Client: How does a binder grip a site where bare glycine backbone and aromatic rings lie among charged side chains? My target is an oligopeptidase from Enterobacteriaceae, possibly a single domain of it.

The target sequence is: MKNGYRYRYIYEPGCEYAIYQRQSALSEEWDVWETLLDANQRAAHSEFYTLGGLAITPDNTIMALAEDYLSRRQYGLRFRNLESGNWYPELLDNVAPEFVWANDSLTLYYVRKHKKTLLPYQVLAAHDWHSVIAR

My starting nanobody is: QVQLVESGGGLVQAGGSLRLSCAASGFTVIRYPMHWYRQAPGKEREWVAAISPISGITHYADSVKGRFTISRDNAKNTVYLQMNSLKPEDTAVYYCNVILSFPDLRFEDYWGQGTQVTVSS

Consultant: It has to cover the nonpolar patches while finding partners for any charges it buries. Both chains are numbered sequentially, so these are not standard antibody numbers. All structures and outcomes here are computed rather than measured, and real binding may differ.

Client: The binder's F107, in CDR3, lies against target Y20 and the strand from L51 to L54. Does F107I increase binding, decrease it or leave it unchanged?

Consultant: Predicted binding decreases, and the variant has no reliable docking position. Target G52 and G53 lack side chains, so a flat ring probably covers them better than branched isoleucine can.

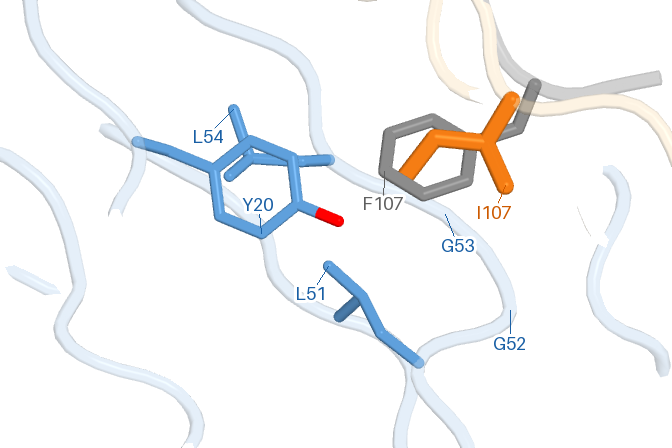
F107I beside target Y20 and L51 to L54, with the old side chain gray, the new one orange and target residues blue. Throughout, dashed lines are the polar contacts of just the one model drawn; the description keeps to bonds found in a majority of the models.

Client: The binder's D104, also in CDR3, only grazes target K2 and Y7. Does D104L retain, exceed or fall short of the starting design's binding?

Consultant: It is predicted to fall short, with no convincing placement. Such light contact explains little, though aspartate may support the loop's shape or benefit from the nearby lysine.

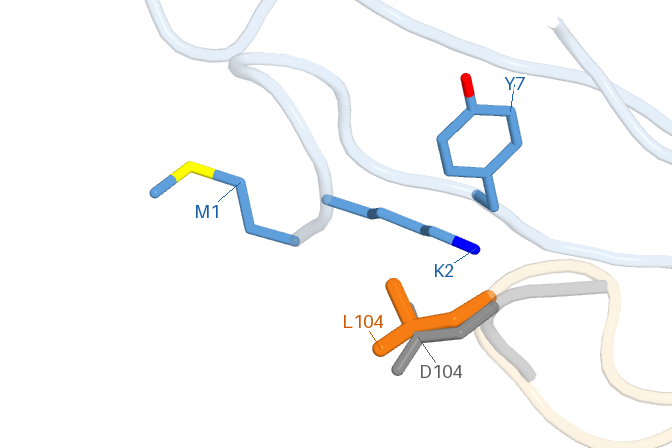
D104L with target M1, K2 and Y7.

Client: Next door, the binder's L105 nestles against target Y7, L54 and I56. With L105R, would binding get stronger?

Consultant: No, it is expected to weaken, and the docking becomes uncertain. This patch is largely hydrophobic, so burying a charge there is probably costly.

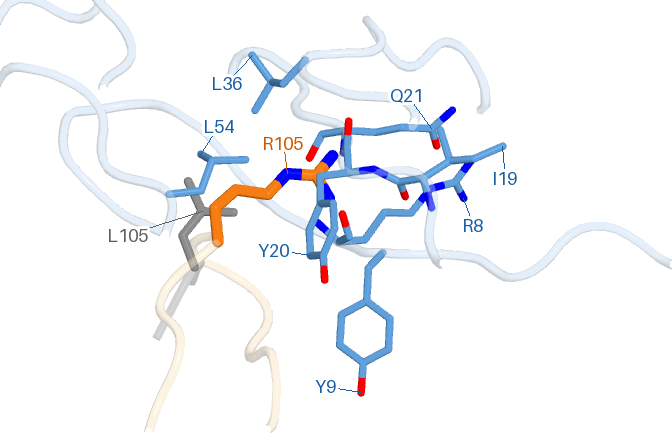
L105R laid onto the earlier design's pose, near target Y9, Y20 and L54.

Client: Back at the binder's D104, with its slight touch on target K2 and Y7, would D104T count as affinity maturation?

Consultant: No, it erodes predicted affinity, again without a dependable pose. Neither hydrophobic leucine nor small, polar threonine substitutes for aspartate, which suggests that its charge or its influence on the loop matters.

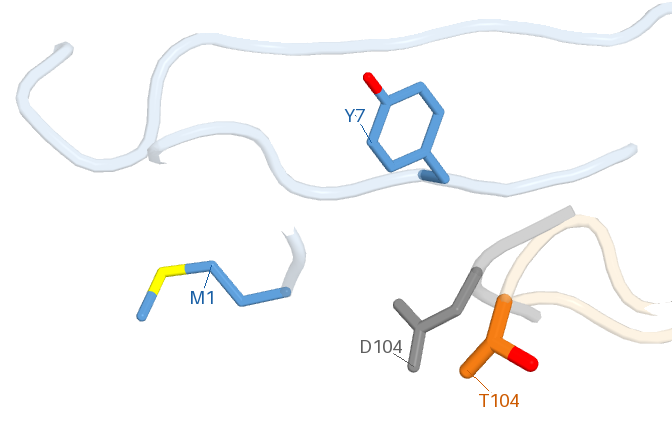
D104T with target M1 and Y7.

Client: In CDR1, the binder's P33 brushes target Y17, Y49 and T50. Does P33T send binding up, down or leave it flat?

Consultant: Up, in the prediction, and this becomes the best design so far. Binder T33 makes no consistent target contact, and binder P53 stops resting on target E16, so contacts don't explain the gain. Removing proline may let CDR1 settle more comfortably.

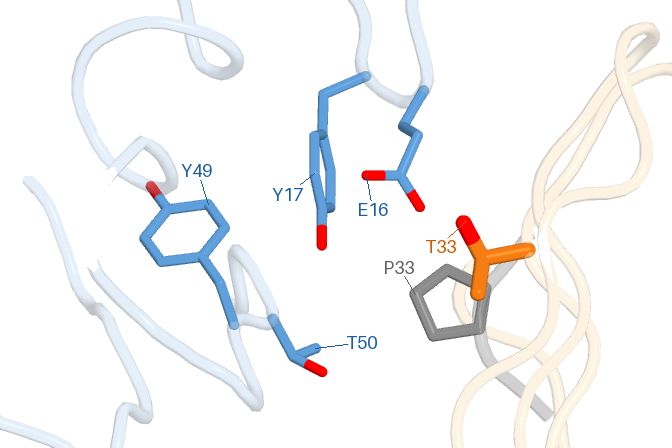
P33T with target E16, Y17, Y49 and T50.

Client: In this design, binder R31 skims target Y11, binder Y32 skims target Y9 and Y11, and S55 in CDR2 has no steady partner. Would ordering R31D+Y32S+S55A give me a better binder?

Consultant: No, a far worse one is predicted, with no trustworthy pose. Reversing a charge and removing a ring could both disturb CDR1, but the three replacements can't be judged separately.

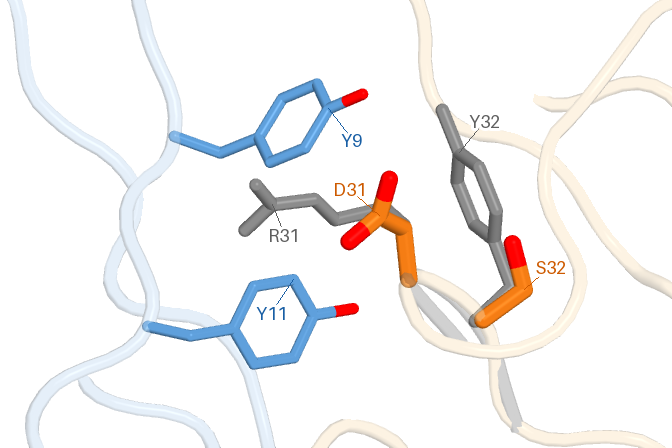
R31D+Y32S laid onto the earlier design's pose, beside target Y9 and Y11.

Client: The binder's N97, at the base of CDR3, hydrogen-bonds to target R73. How would you classify the effect of N97D?

Consultant: Predicted binding is essentially unchanged, so it isn't kept. Binder D97 forms a salt bridge with R73, while framework W47 gains a hydrogen bond to the backbone of target S71 and contact with target R72. The cost of stripping water from the new charge may cancel the benefit.

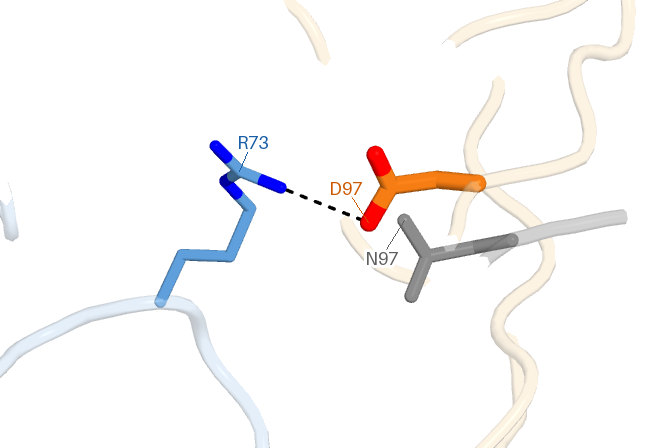
N97D with target R73.

Client: The binder's P103 in CDR3 lightly touches target Y7, R8 and Y9. How does P103E compare with the best design so far?

Consultant: It retains about the same predicted binding and is also set aside. The glutamate lies against target Y9, but that extra contact seems too little to matter alone.

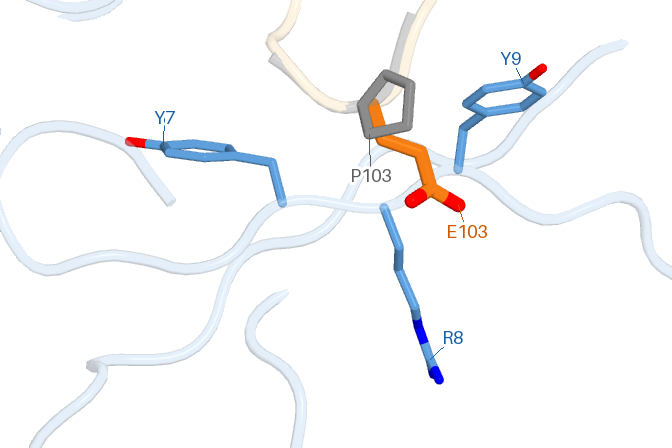
P103E with target Y7, R8 and Y9.

Client: The binder's D109 in CDR3 forms a salt bridge with target R73. If it became serine, in D109S, would binding strengthen?

Consultant: No, modelled binding stays about level, so D109 remains. Serine hardly reaches R73, and binder N97 loses its hydrogen bond there too. New contacts, binder P53 on target E16 and binder I99 on target G52, may compensate.

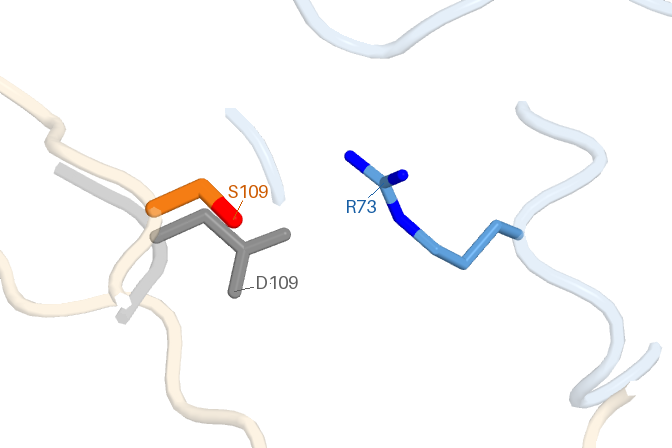
D109S with target R73.

Client: Would P103E+D104Y+F107R mature affinity? Binder P103 grazes target Y7 to Y9, D104 grazes target K2, and F107 covers target Y20 and L51 to L54.

Consultant: No, predicted affinity drops sharply, and no credible pose emerges. P103E alone is neutral, so suspicion falls on the other two, both at positions already sensitive to replacement. Arginine seems ill suited to the glycine patch, though its share isn't isolated.

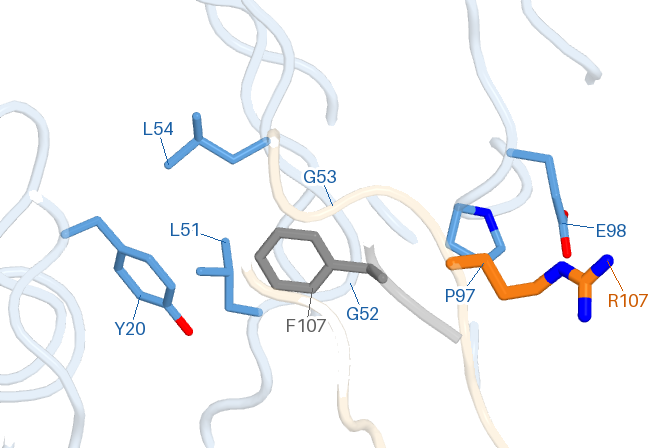
F107R laid onto the earlier design's pose, near target Y20 and L51 to L54.

Client: Up, down or flat for N97D+F102W+P103E? Binder N97 hydrogen-bonds to target R73, F102 just reaches target Y9, and P103 brushes target Y7 to Y9.

Consultant: Up by a large predicted margin, making this the best design so far. Binder D97 forms a salt bridge with R73, E103 rests on Y9, and W102 still only grazes Y9. Binder I99 also gains contact with target T50 and R73, and binder H59 with target E16. Each acid is neutral alone and tryptophan is never tried alone, so the gain could come from W102 or from the combination.

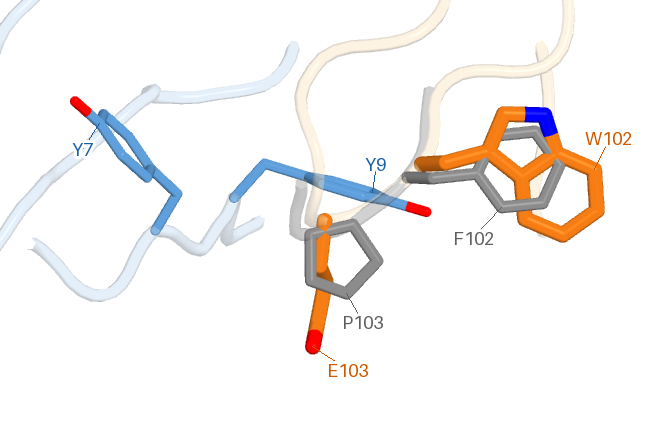
P103E+F102W with target Y7 and Y9.

Client: The binder's Y32 in CDR1 now hydrogen-bonds to target Y9. Would Y32F give me a better binder?

Consultant: Yes, a better one is predicted, and it is carried forward. Phenylalanine gives up that bond and only lightly touches Y9, while binder S101 gains a hydrogen bond to target Y20. Dropping the hydroxyl while keeping the ring may let the neighboring CDR3 seat better.

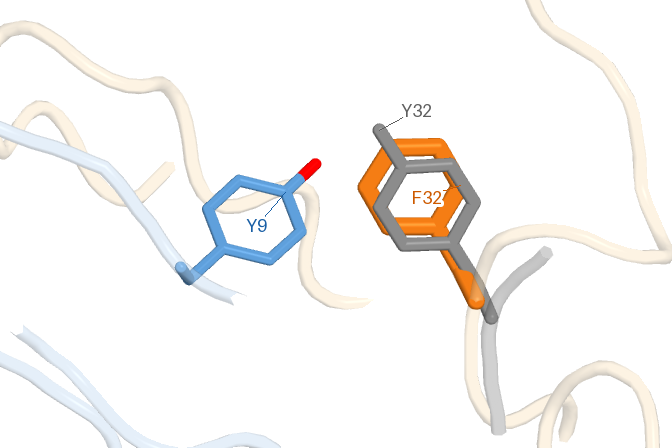
Y32F with target Y9.

Client: The binder's T33 now makes faint contact with target E16. Is binding increased, decreased or unchanged with T33I?

Consultant: Greatly decreased, by prediction. Isoleucine presses on target Y17, and binder L105 gains target I56. However, binder W47 loses contact with target E47, binder H59 loses its hydrogen bond to that residue, and binder I54 leaves target Y11. Since threonine beats both proline and isoleucine, a small polar residue probably fits best here.

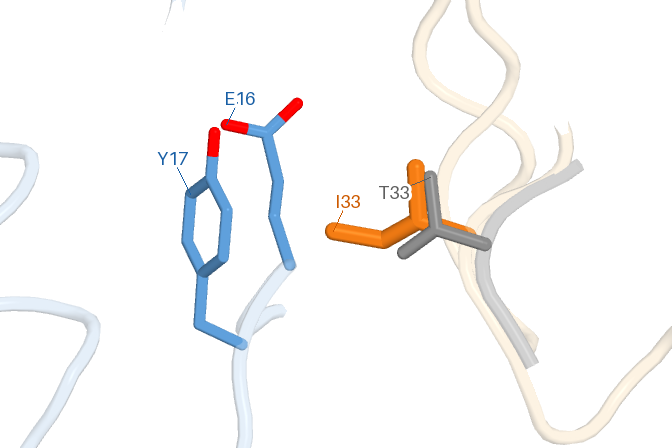
T33I with target E16 and Y17.

Client: The binder's D97 has its salt bridge with target R73. Does D97S retain, exceed or fall short of the best design so far?

Consultant: It falls far short in predicted binding. Serine still hydrogen-bonds to R73, but the nanobody shifts. Its CDR1 and CDR2 gain contacts with target Y11, E16 and Y17, while framework E44 loses a salt bridge with target R72 and framework W47 leaves target E47 and F48. Aspartate seems to anchor this arrangement, even though introducing it alone does little in the earlier design.

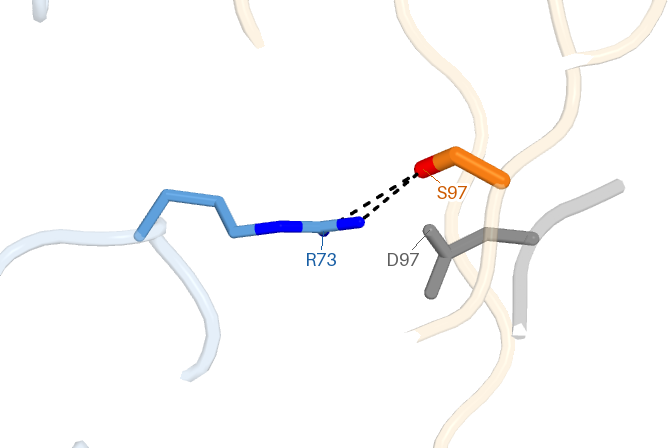
D97S with target R73.

Client: The binder's E103 lies against target R8 and Y9. If E103P restored the proline, would binding get stronger?

Consultant: No, it is expected to weaken greatly. Proline contacts Y9 but not R8, and the pose moves. Despite new contacts elsewhere, binder Y37 loses its hydrogen bond to target R73, and binder E44 its salt bridge with target R72. So glutamate matters in this background, perhaps through its charge near R8 or a less constrained backbone.

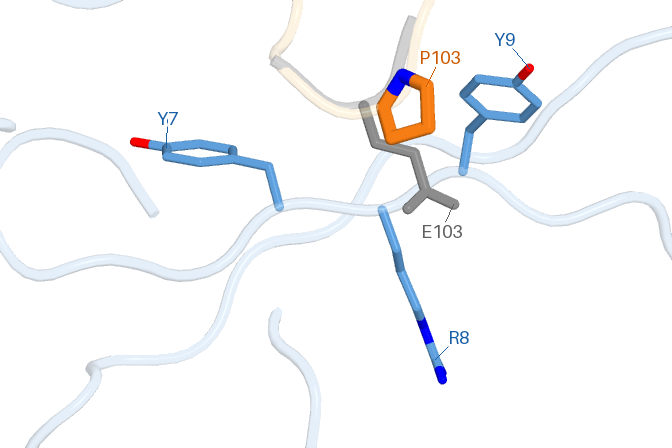
E103P with target Y7, R8 and Y9.

Client: Binder S52 in CDR2 rests on target E16, S101 hydrogen-bonds to target Y20 and through backbone to Y9, and D104 grazes target K2. Is S52T+S101R+D104E affinity-maturing?

Consultant: No, it severely erodes predicted affinity. Binder R101 keeps both hydrogen bonds and adds one to the backbone of target L51, E104 bonds to the backbone of target M1, and T52 contacts target F48. Yet the nanobody shifts, breaking binder Y37's hydrogen bond to target R73 and binder E44's bridge to target R72. The added bulk may displace the framework, but no single replacement can be blamed.

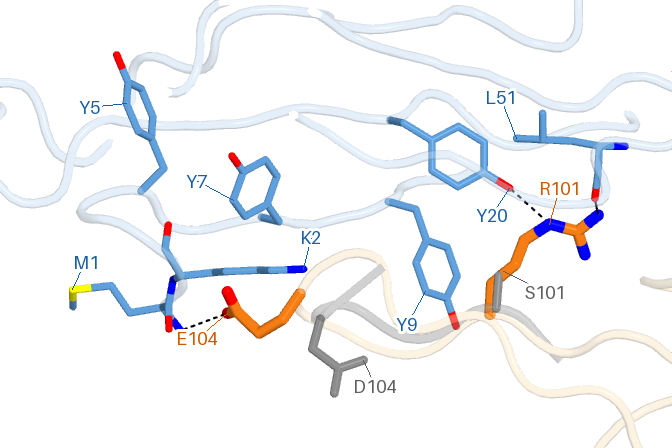
S101R+D104E with target M1, Y9, Y20 and L51.

Client: Binder R31 skims target Y11, H35 in CDR1 sits against target F48, and P53 in CDR2 against target Y11. Up, down or flat for R31L+H35W+P53Y?

Consultant: Far down in the prediction, with no reliable placement. Larger rings at binder positions 35 and 53 could crowd the interface, though losing the arginine may also contribute.

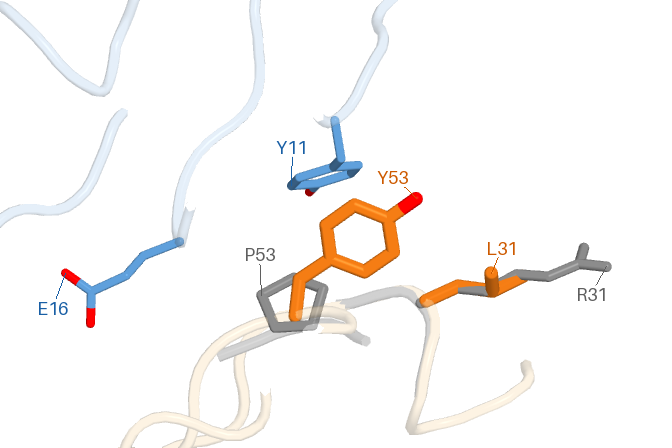
P53Y+R31L laid onto the earlier design's pose, beside target Y11 and E16.

Client: Which design is best overall, and what does this target want?

Consultant: The best carries Y32F+P33T+N97D+F102W+P103E. It has a confidently modelled interface and far better predicted binding than the start.

Its sequence is: QVQLVESGGGLVQAGGSLRLSCAASGFTVIRFTMHWYRQAPGKEREWVAAISPISGITHYADSVKGRFTISRDNAKNTVYLQMNSLKPEDTAVYYCDVILSWEDLRFEDYWGQGTQVTVSS

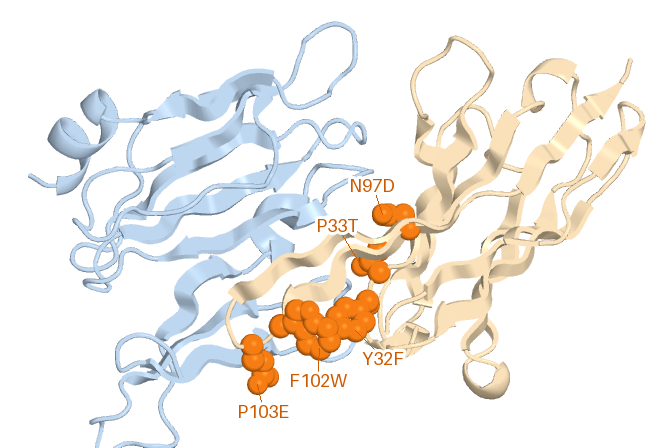
The final complex, with the target pale blue, the binder pale orange and side chains that differ from the start as orange spheres.

Consultant: The predictions favor a flat aromatic ring at binder position 107 over the target's glycine-containing strand, and hydrophobic leucine at 105 against target Y7 and L54. They favor aspartate at binder 97 facing target R73 together with glutamate at 103 beside target R8 and Y9, in a loop that also carries W102. Binder D109 pairs with R73 too, but appears more dispensable.

In CDR1, they prefer phenylalanine at 32 and small, polar threonine at 33. The best design also keeps binder S101 bonded to target Y9 and Y20, and framework Y37, E44 and W47 against target R73, R72 and F48 respectively.

They argue against a positive charge on the hydrophobic patch, a larger hydrophobic residue at binder 33, and replacing binder D104 despite its slight contact. Above all, extra local contacts don't appear to pay when the framework loses its hold on the target.